The target was a bacterial protein-L-isoaspartate O-methyltransferase with this sequence: MDRFAENRENMVLRQLEGRGIRDGRILAAMRKVPRHRFVSQRLQDHAYRDMPLAIGHYQTISQPYVVALMCELLQLSETDTALEIGTGSGYAAAVLSQLCEKVITIERIPELTNKARSTLVEAEVPNVEVHCCDGSLGFPDQAPYDAILVSAGAPTTPDSLMQQLKPGGRLVIPVGTTQSRQDLLRIRRTSETSFETENLGGVAFVPLIGEMGWAN

The starting design was a 64-residue minibinder: MSLQDILEELTKIYFILRAQIIILMNSKDKDKEILKALKKEYSKVEKAVLKYYELIIEEEEENN

A model of the two together, with the target as the first chain:
């Protein structure tokens, strides 16, 4: 039993089950993924707390509940291919990897890209590909996707991401006109040309930087 | 104002500073003195967020 096992179990019981996450696959994934390996050594004692933590470059690893909720909203099946925009530490990609067949994850910051690759290897997560590029453009090379998760807030929903969904595919993305507060949207592609949007409430993610995001 | 209320307000400030720093770092017209000041405040607020989170944990343990 590693020294974080009790903290990880308490995270699942208190922060996930206690806040309404009932999906057994998600709870199992959250028990399996060693979140403490995705934070810096100096922050490991805080890894399972109900808070975001700094990971460098003014980026953070999201609260455990936020990761679990976004994964639940994607409605993943074991045969899905998922795209994540904003790899960050690689933690959400590792959680996604337990819920679907393949994860493609995009990070714009090279140092975070390299670290996430290393952490994912050390955590024995083999079905994740990490690419370093402008994630606001999605990743057309392997499109379309069953699910797209965006871990950064965009001023509007990028058309590129919507077009990279399969029919029936789901996009979960924070969208808002301020750089620090957004509404979490779920967008489902219902046909080649039709989309349905749900507003799932307020969140606070880092800004999505890129051609279809902020600071272009 | 409870410990939880203080933590919530500090967290809002933390998120605002984080966003401002990221946007300014990636903008064409970045002011280095403003960026330096924002980074300094960000560091202070981050420490405060961690401090109040620990105080809430300690309060909960004392009430059990």
């Amino acid at each position: 039993m590693d020294r974080f096992a009790e903290n990880r179990e308490n995270m699942v019981l208190r922060q996930l089950e206690g806040r309404g996450i009932r999906d057994g696959r998600i709870l199992a994934a959250m028990r399996k993924v060693p979140r403490h390996r995705f934070v810096s050594q100096r922050l490991q004692d805080h890894a399972y707390r109900d808070m975001p933590l700094a990971i460098g470059h003014y980026q953070t690893i999201s609260q455990p509940y936020v990761v679990a909720l976004m994964c639940e909203l994607l409605q993943l099946s074991e045969t899905d291919t998922a795209l994540e925009i904003g790899t960050g530490s690689g933690y959400a990609a590792a959680v996604l990897s337990q819920l679907c067949e393949k994860v493609i994850t995009i990070e714009r910051i090279p140092e975070l890209t390299n670290k996430a690759r290393s952490t994912l290897v050390e955590a024995e997560v083999p079905n994740v590909e990490v690419h370093c590029c402008d994630g606001s453009l999605g990743f057309p090379d392997q499109a379309p996707y069953d699910a797209i998760l965006v871990s950064a807030g965009a001023p509007t929903t990028p058309d590129s991401l919507m077009q990279q969904l399969k029919p029936g595919g789901r996009l979960v993305i924070p969208v808002g006109t301020t750089q620090s507060r957004q509404d979490l949207l779920r967008i489902r592609r219902t046909s080649e040309t039709s989309f349905e949007t749900e507003n799932l409430g307020g969140v606070a993610f880092v800004p999505l930087i890129g051609e279809m995001g902020w600071a272009n | 104002m409870s410990l939880q209320d203080i933590l919530e307000e500090l967290t809002k400030i933390y998120f605002i500073l984080r966003a401002q720093i990221i946007i300014l770092m990636n903008s064409k017209d970045k002011d280095k003195e403003i960026l330096k000041a924002l980074k300094k405040e960000y560091s202070k607020v981050e420490k405060a967020v961690l401090k109040y989170y620990e105080l809430i944990i300690e309060e909960e343990e004392e009430n059990n």

The site included a helical stretch of the target around H46, a run from R49 to T60 containing M51, P52 and Y58, and loops bearing V206, P207, I209 and W214. The binder's first helix lay against target P52, Y58 and the P207 loop, while its second helix reached from Y58 to H46, R49 and M51. All structures and binding effects described here were computed, not measured. Each variant was built on the best design so far, called the reference.

The first variant swapped I to W at position 23 and Y to Q at position 53, and predicted affinity decreased greatly relative to the starting design. Binder I23 had rested against target Q179, P207 and W214, while binder Y53 had covered target R49 and M51 and hydrogen-bonded to the D50 backbone. The variant could not be placed reliably on the target. Tryptophan may have been too bulky, or glutamine too polar, but the effects could not be separated. Neither swap was kept.

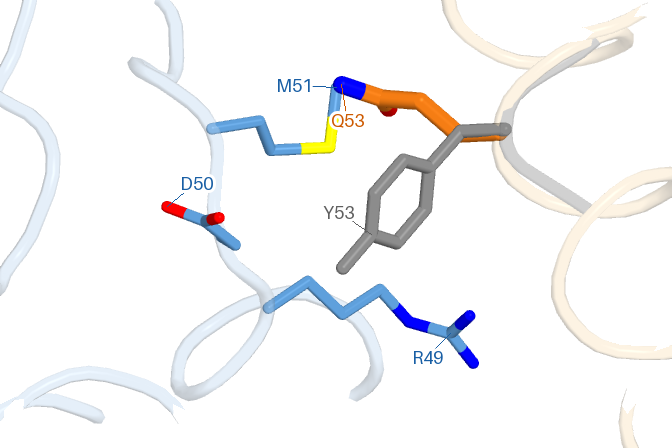
Y to Q at position 53, overlaid on the reference pose, with the old side chain in gray, the new one in orange and target R49, D50 and M51 in blue. Only one of the repeated predictions is pictured each time, with dashes for its possible hydrogen bonds; the discussion ignores those that don't recur across predictions.

Relative to the reference, R to M at position 18 with I to L at position 22 strengthened the predicted association. Binder R18 had hydrogen-bonded to target T60 and the A204 backbone; methionine instead lay against A54, Y58 and T60, a surface that could suit a flexible nonpolar chain. Binder L22 retained target Y58, P207 and I209 but lost V206. The whole binder also shifted, bringing its L7 to target M51 and its Y14 to target A54 while, among other losses, breaking the hydrogen bond from its N26 to target R108. Neither swap could be credited alone, and both entered the new reference.

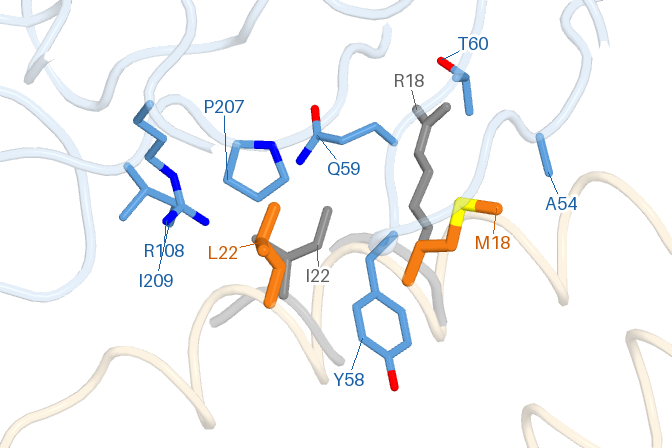
R to M at position 18 and I to L at position 22, near target A54, Y58, T60, P207 and I209.

With L to M at position 22 and S to G at position 27, binding was predicted to be poorer. Methionine met the same target residues as leucine (Y58, P207 and I209), and binder position 27 only grazed target A215 in either form. The contacts did not explain the loss, and the reference stood.

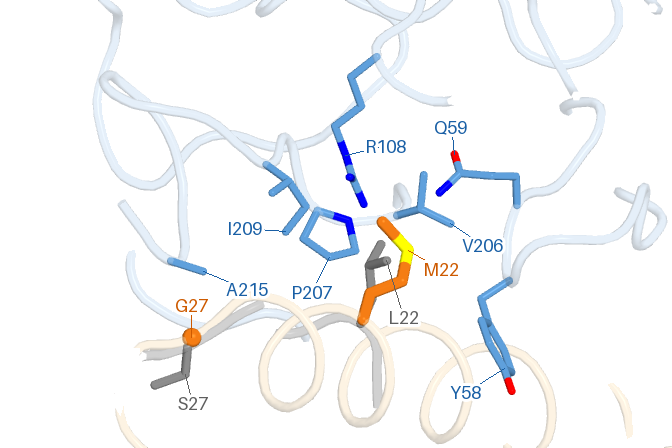
L to M at position 22 and S to G at position 27, near target Y58, P207, I209 and A215.

After F to L at position 15 and L to F at position 50, modelled binding improved. Binder F15 had pressed against target P52, L53 and T60, whereas the smaller leucine only brushed P52 and T60. Binder L22 also lost touch with target I209. At position 50, however, phenylalanine kept the contact with target R42 and added L43. A broad ring against the arginine's aliphatic stem and the neighbouring leucine may have helped, although less bulk at position 15 could also have mattered. Both swaps were carried forward.

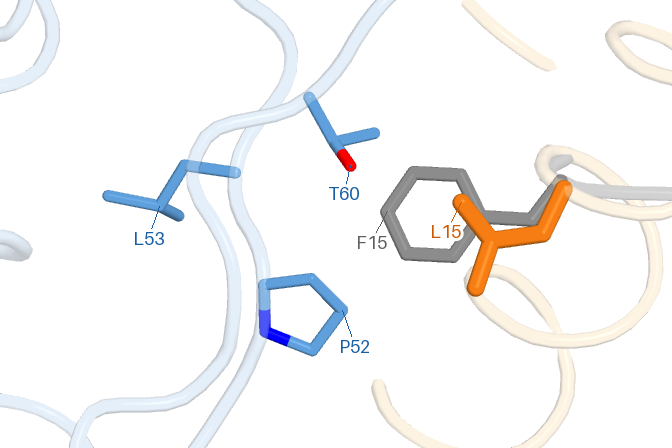
F to L at position 15, beside target P52, L53 and T60.

For T to V at position 11, the computed verdict was that binding worsened. The side chain's contact moved from target M51 to P52. Valine is about the size of threonine but has a methyl in place of the hydroxyl, so added hydrophobicity was no advantage here. The contacts gave no firm reason why, and threonine stayed.

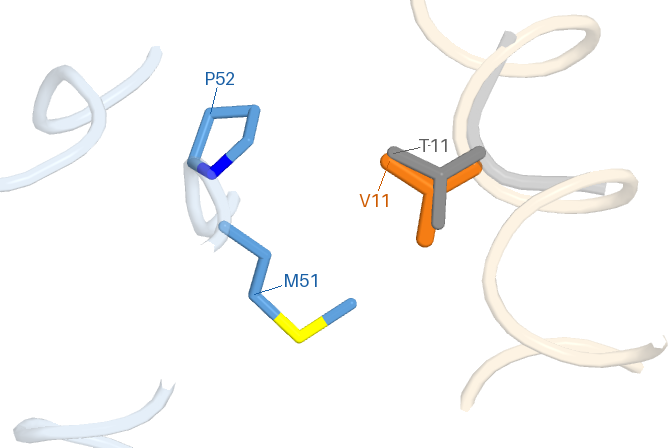
T to V at position 11, beside target M51 and P52.

A variant with L to K at position 22 and Y to K at position 53 had far lower predicted affinity than the reference. Binder L22 had sat against target Y58 and P207, and binder Y53 against target L43, H46, M51 and L53. No dependable bound arrangement emerged. Either lysine would have brought a charge to a largely nonpolar contact, a plausible cost, and both were discarded.

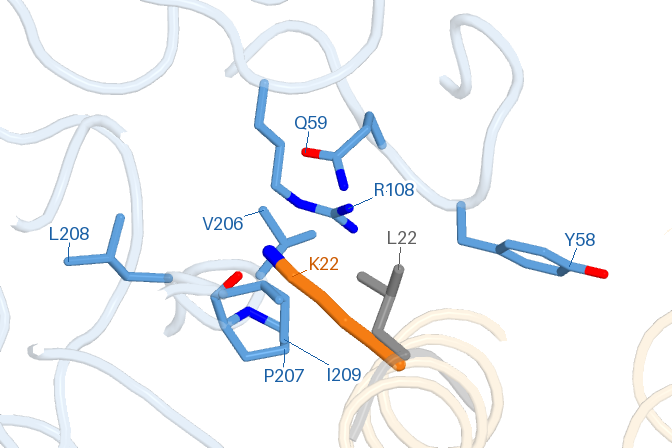
L to K at position 22, overlaid on the reference pose near target Y58, R108, P207 and I209.

Swapping L to V at position 22 and Y to R at position 53 weakened the modelled association. Valine kept target Y58 and P207 and added I209, and binder L15 settled onto target P52. Arginine retained target H46 and M51 but lost L43 and L53. Its charge, in a region already containing target R49, may have been unfavourable, though valine could have shared the blame. The reference was unchanged.

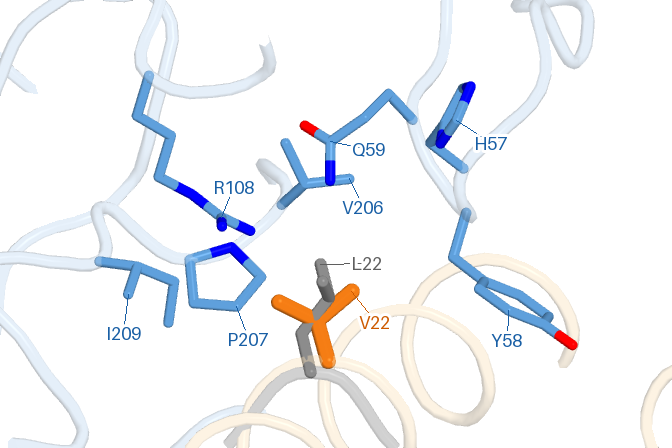
L to V at position 22, near target Y58, V206, P207 and I209.

With I to V at position 23, K to R at position 28 and E to K at position 60, binding was expected to be poorer. Valine preserved the contacts with target P207 and W214. Binder position 28 lost its hold on target N216, and the charge reversal at position 60 removed a salt bridge to target R49. Binder Q4 and I56 gained contacts with that arginine, apparently without compensating. None of these swaps was retained.

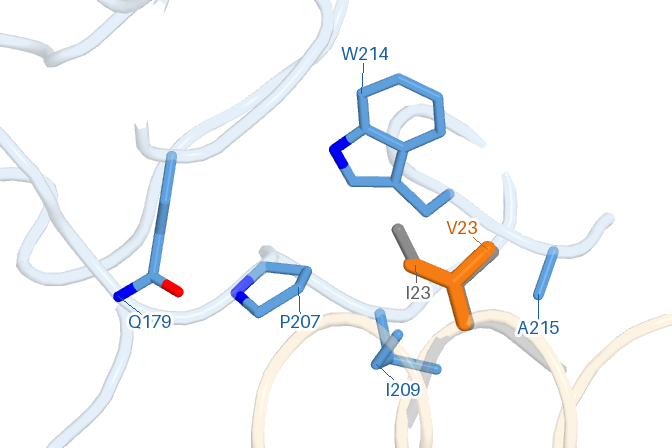
I to V at position 23, near target Q179, P207 and W214.

After M to T at position 25 and I to D at position 56, predicted binding deteriorated sharply. Binder M25 had leaned on target Y58, a contact the shorter threonine did not maintain. Aspartate formed a salt bridge with target R49, which isoleucine had scarcely reached. Lost packing on the tyrosine, or the lower helix propensity of both new residues, may have outweighed the ion pair. The variant was set aside.

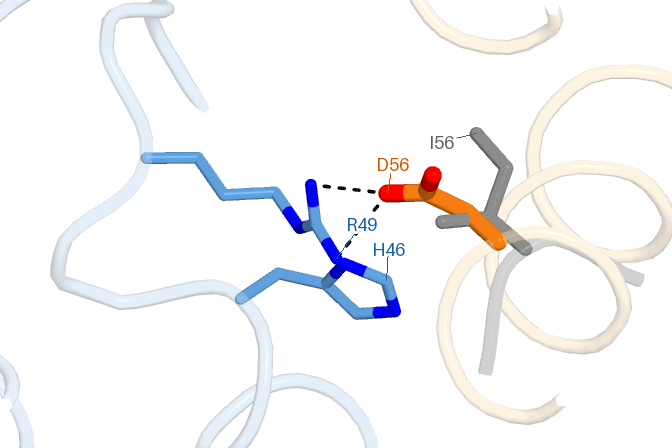
I to D at position 56, beside target H46 and R49.

For Y to L at position 53, the computed verdict was improved binding. Leucine kept target H46 and M51 and gave up target L43 and L53, so the gain did not come from reaching more residues. Arginine had kept the same partners in a poorer variant, albeit alongside another swap. This suggested that a compact, uncharged side chain fitted best beside the methionine. The swap joined the reference.

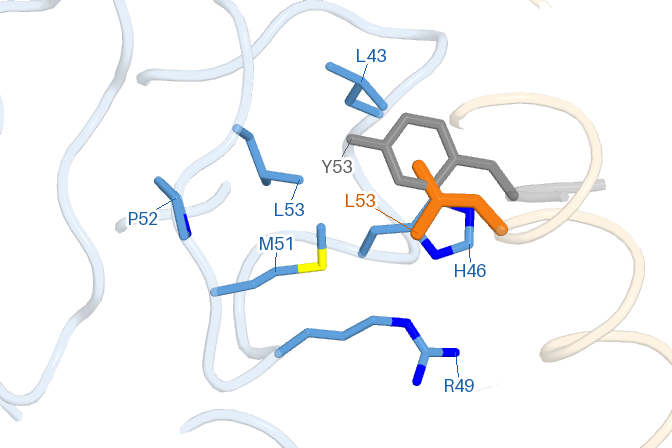
Y to L at binder position 53, near target L43, H46, M51 and L53.

A variant with I to V at both positions 23 and 56 roughly matched the reference in predicted affinity. Binder V23 held target P207 and W214 and added Q179, while position 56 still only skimmed target R49. Valine thus seemed tolerated at position 23, pointing to the swaps at 28 or 60 as the likelier cause of the earlier loss. Both isoleucines remained.

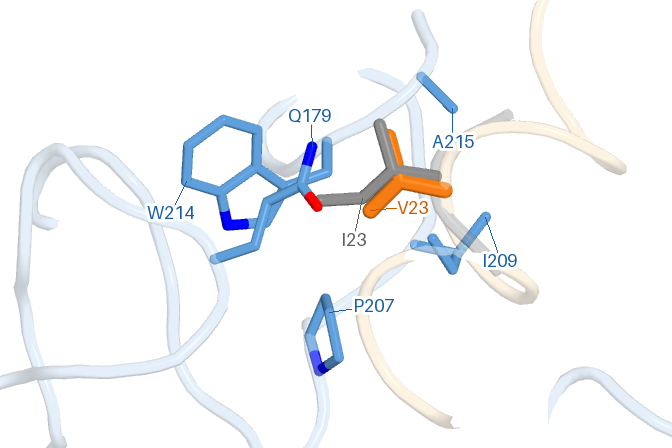
I to V at position 23, with target Q179, P207, I209, W214 and A215.

Relative to the reference, M to R at position 18 with F to L at position 50 greatly weakened the predicted association. Both swaps restored starting residues. Binder M18 had lain against target A54, Y58 and T60, and binder F50 against target R42 and L43; without them, the binder's placement was uncertain. At least one of these nonpolar contacts had probably become important, and the reference kept both.

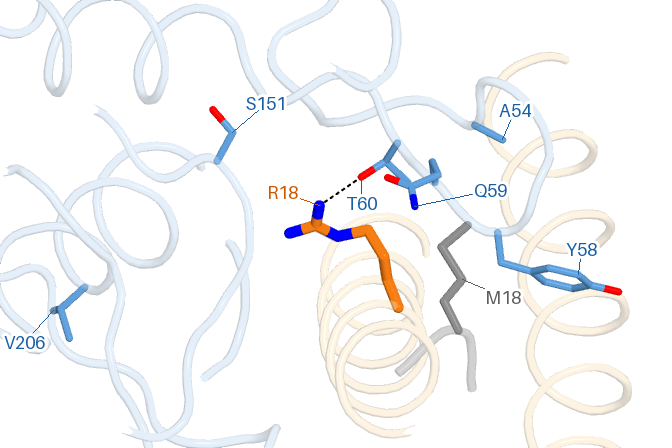
M to R at position 18, overlaid on the reference pose near target A54, Y58, T60 and V206.

With K to E at position 47, binding was predicted to be comparable. Neither side chain made lasting contact with the target, which probably explained why reversing the charge mattered so little. Lysine was retained.

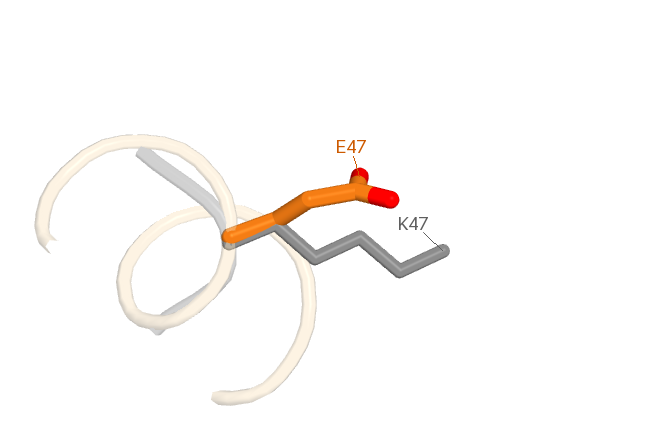
K to E at position 47, with no target residue near enough to be drawn.

After I to T at position 34, E to D at position 46 and I to Q at position 57, modelled binding improved. Binder D46 formed a salt bridge with target R42, where the longer glutamate had found no stable partner. Position 57 stayed against target H46, and position 34 engaged the target in neither form. Elsewhere, binder M18 gained target V206, and binder E54 hydrogen-bonded to target H46. The salt bridge was a plausible contributor but was not tested alone. All three swaps were adopted.

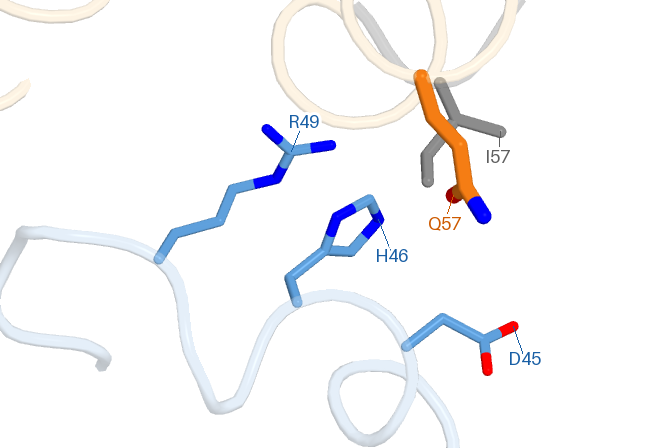
I to Q at position 57, beside target D45, H46 and R49.

For V to I at position 49 with E to R at position 62, computed binding held about steady. The larger isoleucine made only glancing contact with target M51, and position 62 had no persistent partner before or after. Neither swap was kept.

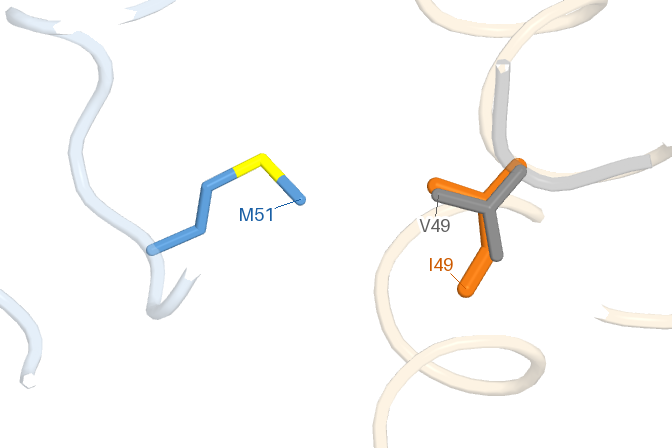
V to I at position 49, beside target M51.

The best design was therefore the variant that introduced T34, D46 and Q57, having inherited L15, M18, L22, F50 and L53. Its interface was modelled with confidence, and its predicted binding was far better than that of the starting design.

Its sequence was: MSLQDILEELTKIYLILMAQILILMNSKDKDKETLKALKKEYSKVDKAVFKYLELIQEEEEENN

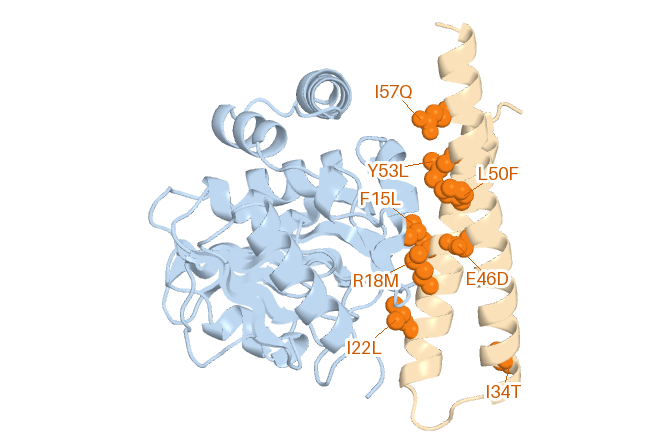
The final complex, with the target in pale blue, the binder in pale orange and the side chains that differ from the start as orange spheres.

The predictions favored a nonpolar face on the binder's first helix: methionine at 18 against target A54, Y58, T60 and V206, leucine at 22 against Y58 and P207, and isoleucine or valine at 23 against P207 and W214. Binder I21, M25, K39 and Y42 also gathered around target Y58. On the second helix they favored an aromatic ring at 50 against target R42 and L43 and a compact hydrophobic residue at 53 against H46 and M51, flanked by acidic residues at 46 and 60 that paired with target R42 and R49.

They disfavored variants with positive charge at binder positions 18, 22, 53 or 60, tryptophan at 23 with glutamine at 53, or threonine at 25 with aspartate at 56. Most of these preferences were inferred from combined swaps; those established singly were for leucine over tyrosine at 53 and threonine over valine at 11.